Nanobody mutations against an endonuclease domain-containing protein

The target is an endonuclease domain-containing protein from a Myxococcales bacterium: MTDNGSVSARNQLARHHLLLQRAAQHRANPTPAERQLWWLLRAKQQGAWFRRQHVVGEFIVDFVALTPRLVVEVDGSAHRTRATADARRDRWLARQGYRVLRVSNAEVLSSPQDVAALVRQALAP

The starting binder is this nanobody: QVQLQESGGGLVQAGGSLRLSCAASGNTFSDYTMGWYRQAPGKEREFVAAIPSGGDTFYADSVKGRFTISRDNAKNTVYLQMNSLKPEDTAVYYCASGVGRYWGQGTQVTVSS

Modelled complex:
Amino acid sequence: MTDNGSVSARNQLARHHLLLQRAAQHRANPTPAERQLWWLLRAKQQGAWFRRQHVVGEFIVDFVALTPRLVVEVDGSAHRTRATADARRDRWLARQGYRVLRVSNAEVLSSPQDVAALVRQALAP
Amino acid sequence: QVQLQESGGGLVQAGGSLRLSCAASGNTFSDYTMGWYRQAPGKEREFVAAIPSGGDTFYADSVKGRFTISRDNAKNTVYLQMNSLKPEDTAVYYCASGVGRYWGQGTQVTVSS
């Protein structure tokens, strides 16, 4: 056993704790679209249990069902400048068996029933 | 208000391929989920494929691995590439916005054995 292994484990725990703190901050201050989507997803309303602002690996995802593995992300036009980072994150999630459903703020706010139906379709085997 | 127009349907032999197109008019095409549905005579309309504004695409089990949905936001167009066609794929195919809030008029696909 080496000191380098112990330091690496300690650093991973520190990073995980920071992610948990940030996730809690996001849960406390949802955007309007995040609040609307949570209202649609909570309490197994679409057939799966969702968690919001949940840490998966080194990422905080907007919403996730762990069974089946489905991430639902709400994205606005201002966040489109991060398309490359989103692609890397989505590939990592795919390697872990997650599918990613990404919907816009506009779709969530103007067509919430359509988004709920899409989530149900995405959850189907 | 969104208007949808399908094209590309026709008669094709089993095992063949066909590409459907759906031209959309109206604002905010890139912000919305688009999809394909189909209806065979005497049957209910069924889901085929969906392409959200981002992330993964989704398919009915009966078409997975054979059909591919895609979109070109610059042209406001959604496509359905249909490979390895079977007689049971015979139907009228409808382009839809969301899960069917707006529908096109449909395009006939007939797969002969």
């Amino acid at each position: 056993m080496t000191d380098n292994g112990s330091v690496s484990a300690r650093n991973q725990l520190a990073r995980h704790h920071l992610l948990l703190q940030r996730a809690a901050q996001h849960r406390a201050n949802p955007t309007p679209a995040e609040r609307q989507l949570w209202w649609l997803l909570r309490a197994k309303q679409q057939g799966a249990w969702f968690r919001r602002q949940h840490v998966v690996g080194e990422f905080i995802v907007d919403f996730v069902a762990l069974t089946p593995r489905l991430v639902v992300e709400v994205d606005g036009s201002a966040h489109r400048t991060r398309a490359t980072a989103d692609a890397r994150r989505d590939r990592w999630l795919a390697r872990q068996g997650y599918r990613v459903l990404r919907v816009s703020n506009a779709e969530v706010l103007s067509s919430p029933q359509d988004v709920a139906a899409l989530v149900r379709q995405a959850l189907a085997p | 208000q969104v208007q949808l127009q399908e094209s590309g349907g026709g008669l094709v032999q089993a095992g063949g391929s066909l590409r459907l197109s759906c031209a959309a008019s109206g604002n905010t095409f890139s912000d919305y989920t688009m999809g394909w549905y189909r209806q065979a005579p005497g049957k209910e309309r069924e889901f085929v494929a969906a392409i959200p504004s981002g992330g993964d695409t989704f398919y009915a089990d009966s078409v997975k691995g054979r059909f591919t949905i895609s979109r070109d936001n610059a042209k406001n167009t959604v496509y359905l590439q249909m490979n390895s066609l079977k007689p049971e794929d015979t139907a009228v195919y409808y382009c839809a916005s969301g899960v069917g809030r707006y529908w096109g008029q449909g395009t006939q696909v007939t797969v002969s054995s």

The site pairs a strand of the target, around R99 to R102, with a helical stretch from E107 to A122. The binder's CDR2 lies along the strand, CDR1 reaches E107, and CDR3 sits near D114 and L118. Numbering is sequential along each chain, without an antibody scheme. Every structure and binding effect here comes from prediction, and none from measurement.

1. What does T33L do in CDR1? The binder's T33 hydrogen-bonds to the target's E107 through both backbone and side chain, and rests against L118. Leucine is expected to hurt badly, and the complex cannot be modelled with confidence. Losing the hydroxyl probably leaves E107 short of a partner, and the extra bulk may add to the cost.

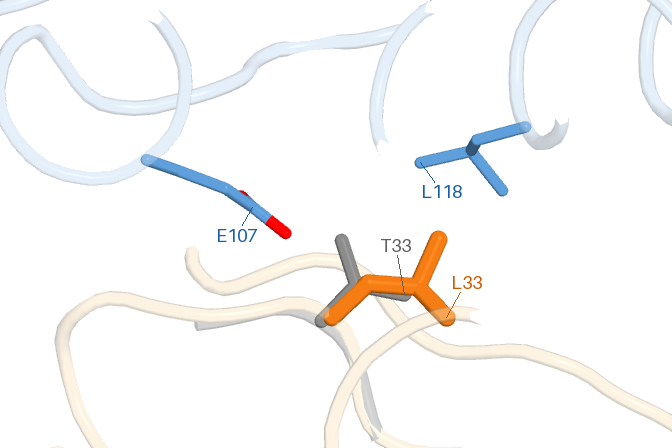
T33L is laid onto the earlier pose near E107 and L118, with the old side chain gray, the new one orange and target residues blue. Throughout, dashed lines are the polar contacts of just the one model drawn; the discussion ignores those that don't recur across predictions.

2. How does Y32W fare next door? The tyrosine leans on the target's E107 and hydrogen-bonds to S110. Predicted binding stays about level. Tryptophan keeps the E107 contact without the S110 bond, and a few neighbouring contacts drop away, which suggests that bond matters little.

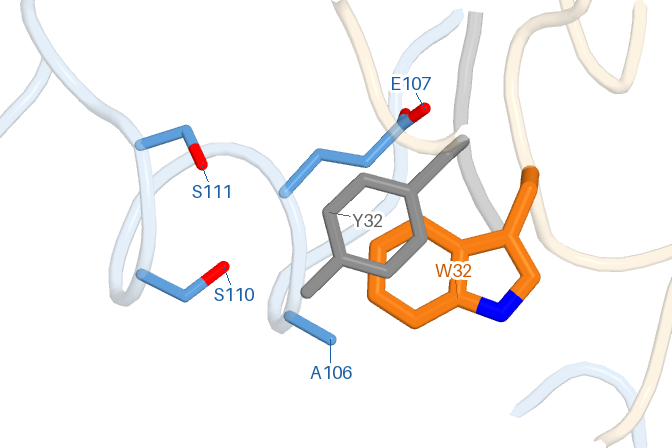
Y32W is shown with target residues A106, E107, S110 and S111.

3. What happens with G54Y in CDR2? The binder's G54 makes a backbone-to-backbone hydrogen bond with the target's R102. This design is a far poorer predicted binder, with no reliable placement on the target. Glycine allows close approach and unusual backbone angles, and tyrosine may forfeit either.

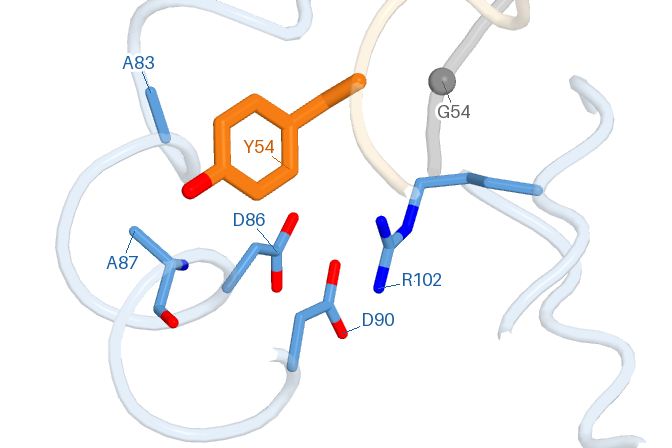
G54Y is shown with target residues including D86, D90 and R102.

4. And G55A, one residue along? The binder's G55 only grazes the target's D90, V100 and R102. Alanine is expected to hurt severely, and no dependable pose emerges. Such faint contacts do not explain the loss; the loop's shape may have changed.

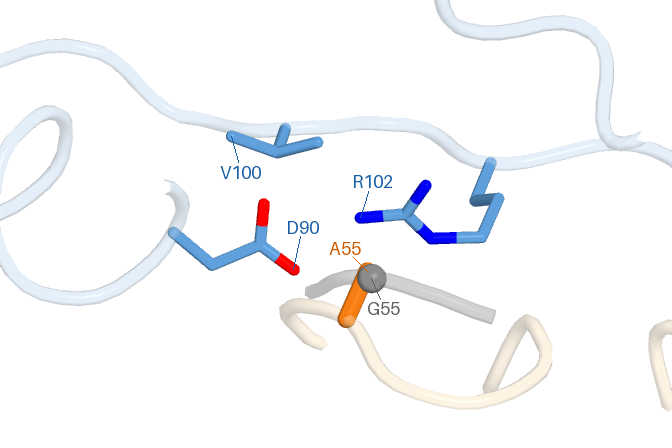
G55A is shown with target residues D90, V100 and R102.

5. What about G55D, which puts a charge on that same lightly touching glycine? Predicted binding again falls steeply, leaving the pose uncertain. Repulsion from the target's D90 could contribute, but uncharged alanine fares similarly, so charge is unlikely to be the whole reason.

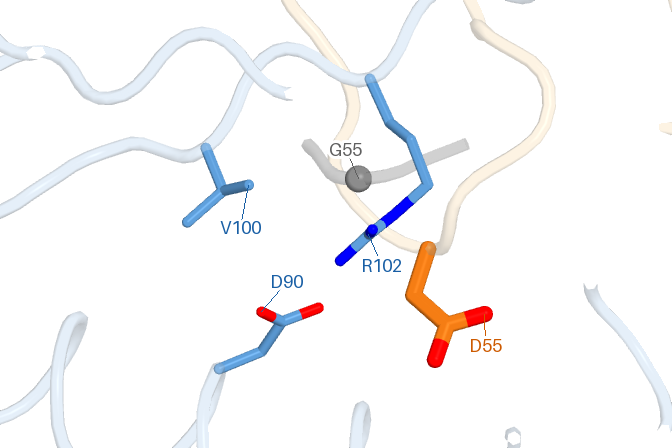
G55D appears beside the target's D90, V100 and R102.

6. Where does S30K lead? This CDR1 serine just brushes the target's R80. The mutation makes a poorer predicted binder. Lysine finds no lasting partner, while in CDR2, D56 loses a backbone bond to the target's V100 and F58 loses contact with L70. A positive charge near R80 may nudge the binder out of position.

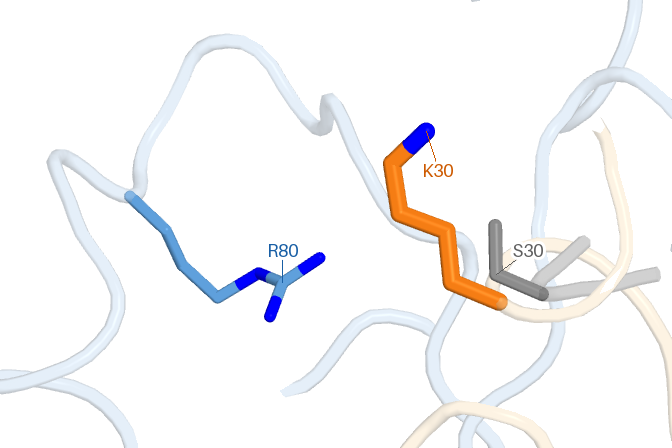
S30K is shown with the target's R80.

7. What follows from D31Y? The binder's D31 forms a salt bridge with the target's R80, and its backbone bonds to S104. The predicted effect is roughly neutral. Tyrosine only skims the target's D75, S104 and E107. The binder's T57 gains a backbone bond to the target's R99, while S53 and G54 lose their bonds to R102 and T33 leaves L118. The salt bridge appears dispensable.

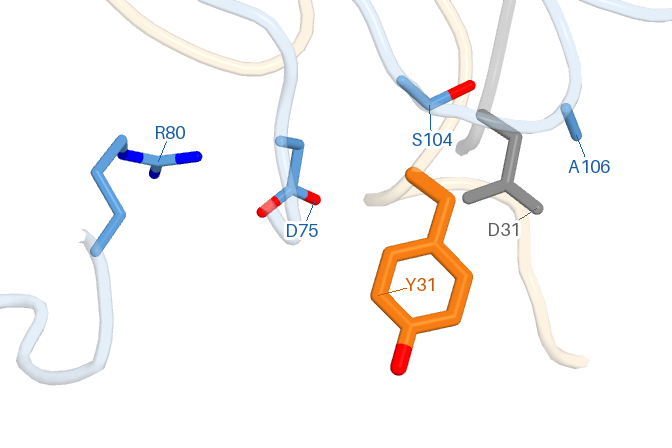
D31Y is shown with target residues D75, R80, S104 and A106.

8. How does G54E play out, at the glycine whose backbone pairs with the target's R102? It is expected to hurt greatly, and no trustworthy pose results. Glutamate could in principle attract that arginine, yet it fares like tyrosine. Two such different replacements suggest that this position needs glycine's small size or backbone freedom.

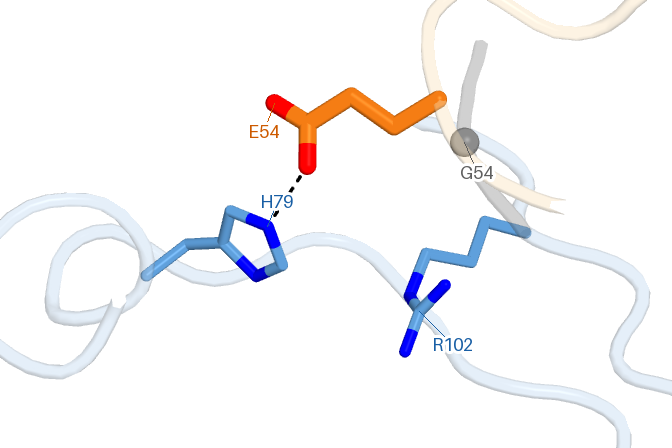
G54E is shown with target residues H79 and R102.

9. What if D31G removes the side chain that pairs with the target's R80? Predicted binding hardly moves. Glycine keeps only a faint touch on S104. Elsewhere the binder's F47 and R101 gain contacts, and T33, P52 and S53 each lose one. With both a large ring and no side chain tolerated, position 31 probably contributes little.

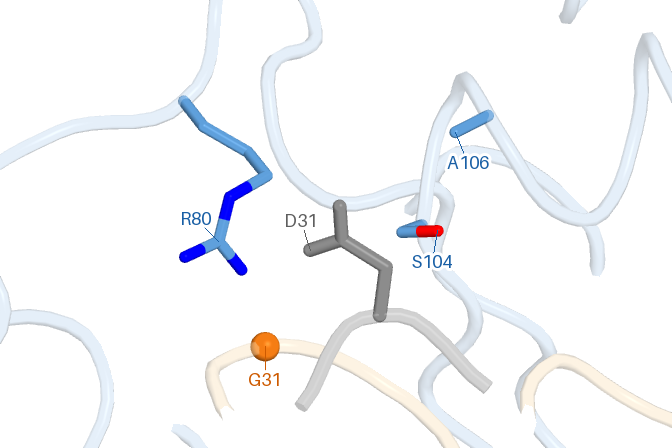
D31G appears with the target's R80, S104 and A106.

10. What does R101K do in CDR3? The binder's arginine hydrogen-bonds to the target's S111 and forms a salt bridge with D114. The design is neither a better nor a poorer predicted binder. Lysine stays loosely near S110, S111 and D114 without either bond. Perhaps a nearby positive charge suffices, or these bonds were worth little.

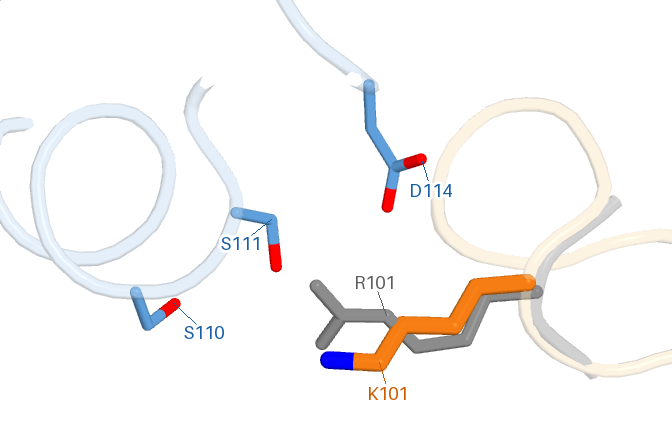
R101K is shown with target residues S110, S111 and D114.

11. How does Y32L compare, replacing the ring that meets the target's E107 and S110? Little change in binding is expected. Leucine scarcely reaches E107, and the same neighbouring contacts vanish as with tryptophan. An aromatic ring seems unnecessary here.

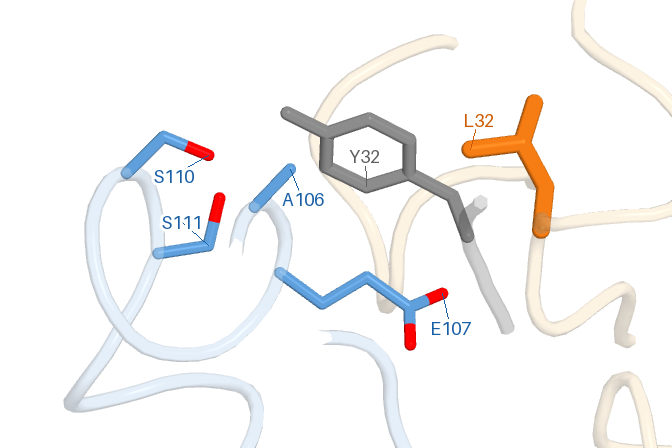
Y32L appears with the target's A106, E107, S110 and S111.

12. What comes of G55P, at the glycine that grazes the target's D90, V100 and R102? Proline is expected to help, and this design becomes the running best. Its ring settles against D90 and V100, and the binder's R101 gains contact with S110, although D31, T33 and S53 each lose a contact. Given the alanine and aspartate results, simply filling space is an unlikely explanation. Proline restricts its own backbone and may hold the turn in a shape that suits the target.

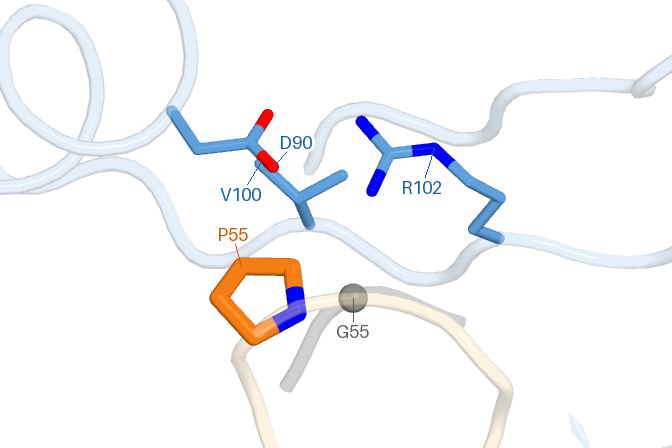
G55P is shown with target residues D90, V100 and R102.

13. With P55 carried forward, what does D56S do? The aspartate lies against the target's R99 and hydrogen-bonds to the backbone of V100. Predicted binding is essentially unchanged from the running best. Serine keeps that bond and rests on V100 instead, so the hydrogen bond may matter more than the charge.

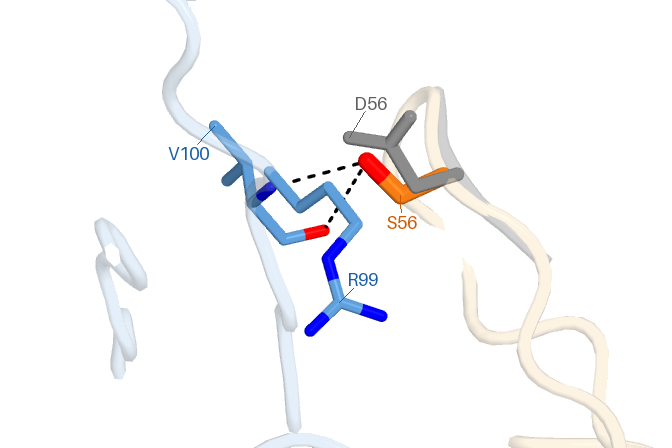
D56S is shown with target residues R99 and V100.

14. What about F58N in CDR2? The binder's phenylalanine nestles against the target's R99, L101 and A122. Asparagine makes a much poorer predicted binder, with no convincing pose. The ring bridges strand and helix, and a small polar amide probably cannot cover that largely nonpolar patch.

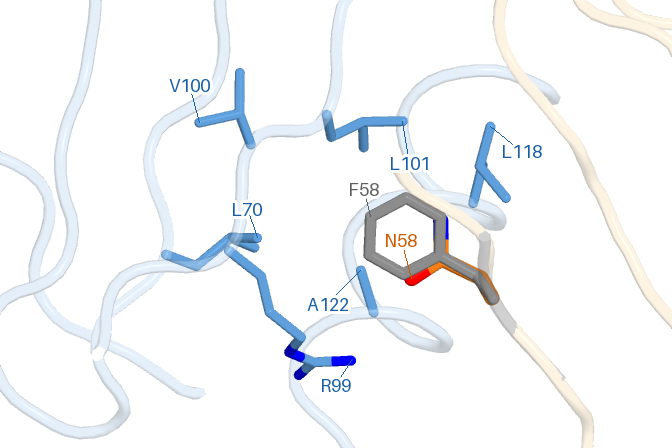
F58N is laid onto the earlier pose among target residues including R99, L101 and A122.

15. How does A50P fare at the start of CDR2? This alanine makes only glancing contact with the target's L118. The mutation is expected to hurt a great deal, and the binder's position becomes uncertain. The cause may be internal: this position normally lies in a nanobody strand, whose hydrogen bonding proline would interrupt.

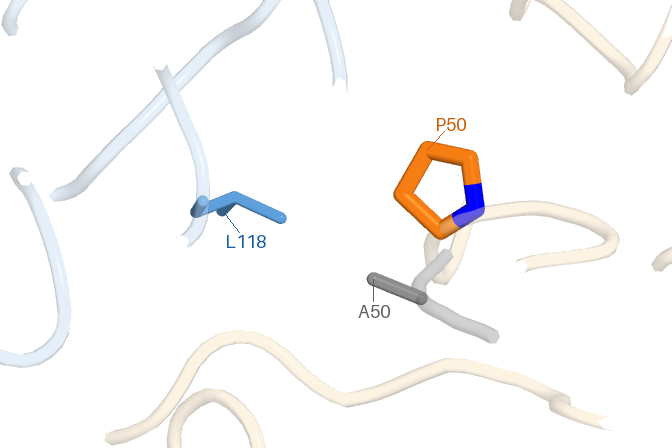
A50P is shown with the target's L118.

16. What happens with V99R in CDR3? The binder's valine fits against the target's E107, D114, V115 and L118. Predicted binding drops sharply, and no reliable complex forms in the model. Despite the two nearby acids, a long charged side chain probably suits this snug, partly hydrophobic spot poorly.

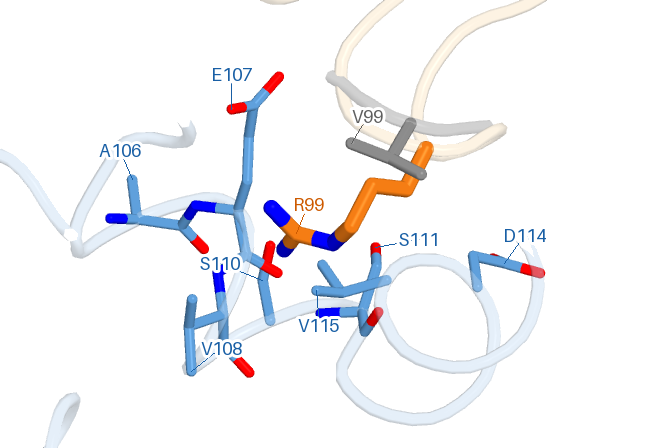
V99R is laid onto the earlier pose among target residues including E107, D114 and V115.

17. And G98E, just beside it? The binder's G98 lightly touches the target's E107 and S111. This is a far poorer predicted binder, lacking any settled pose. Glutamate could crowd the loop or repel E107, and one mutation cannot separate the two.

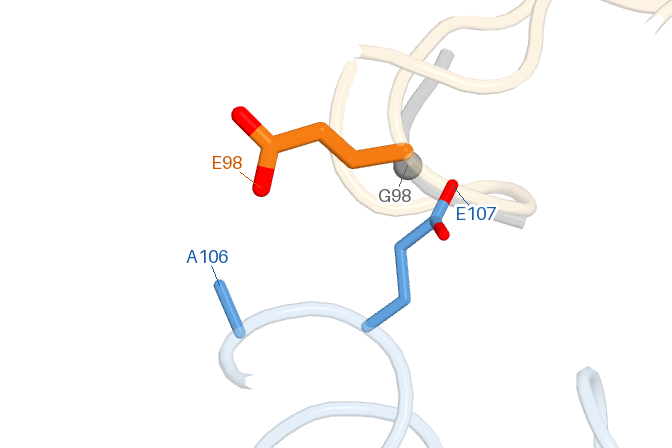
G98E is shown with target residues A106 and E107.

18. What does Y32Q bring? In the running best, the tyrosine lies against the target's E107. Glutamine is expected to help, and it is kept. It makes only slight contact with E107, so the contacts do not explain the gain. A flexible polar group may suit this spot better than the bulkier or greasier tyrosine, tryptophan and leucine, though the latter two were tried without P55.

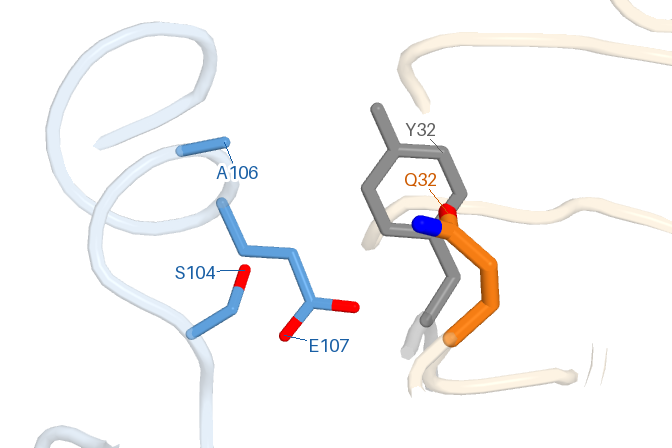
Y32Q is shown with target residues S104, A106 and E107.

The best design overall combines G55P and Y32Q. It is a far better predicted binder than the start, although its modelled interface is only moderately certain: QVQLQESGGGLVQAGGSLRLSCAASGNTFSDQTMGWYRQAPGKEREFVAAIPSGPDTFYADSVKGRFTISRDNAKNTVYLQMNSLKPEDTAVYYCASGVGRYWGQGTQVTVSS

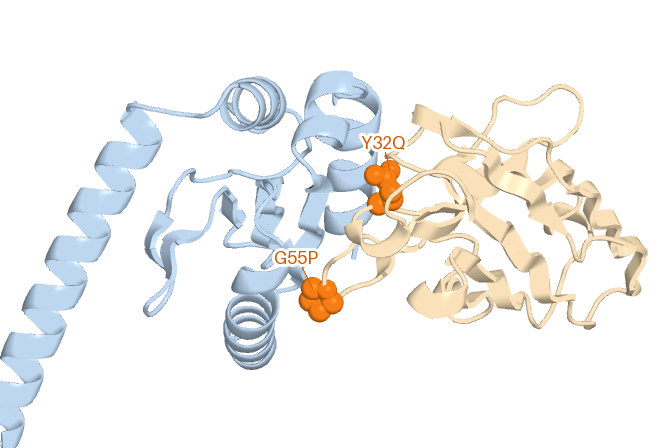
The final complex shows the target in pale blue, the binder in pale orange and the changed side chains as orange spheres.

What does this target want from a binder? The predictions favor three anchors: threonine at binder position 33 to hydrogen-bond with the target's E107, an aromatic ring at 58 over R99, L101 and A122, and a compact hydrophobe at 99 against the helix near V115. Along the target's strand, they favor glycine at 54, proline at 55 and a small polar residue at 56 that can bond to the V100 backbone. The binder's F47, P52 and K64 also make contact but were never varied.

Glutamine is the preferred residue tried at binder position 32, position 31 is permissive, and 101 accepts lysine. The predictions argue against lysine at 30, leucine at 33, proline at 50, tyrosine or glutamate at 54, alanine or aspartate at 55, asparagine at 58, glutamate at 98 and arginine at 99. An opposite charge nearby on the target is not, by itself, enough reason to add a charged residue.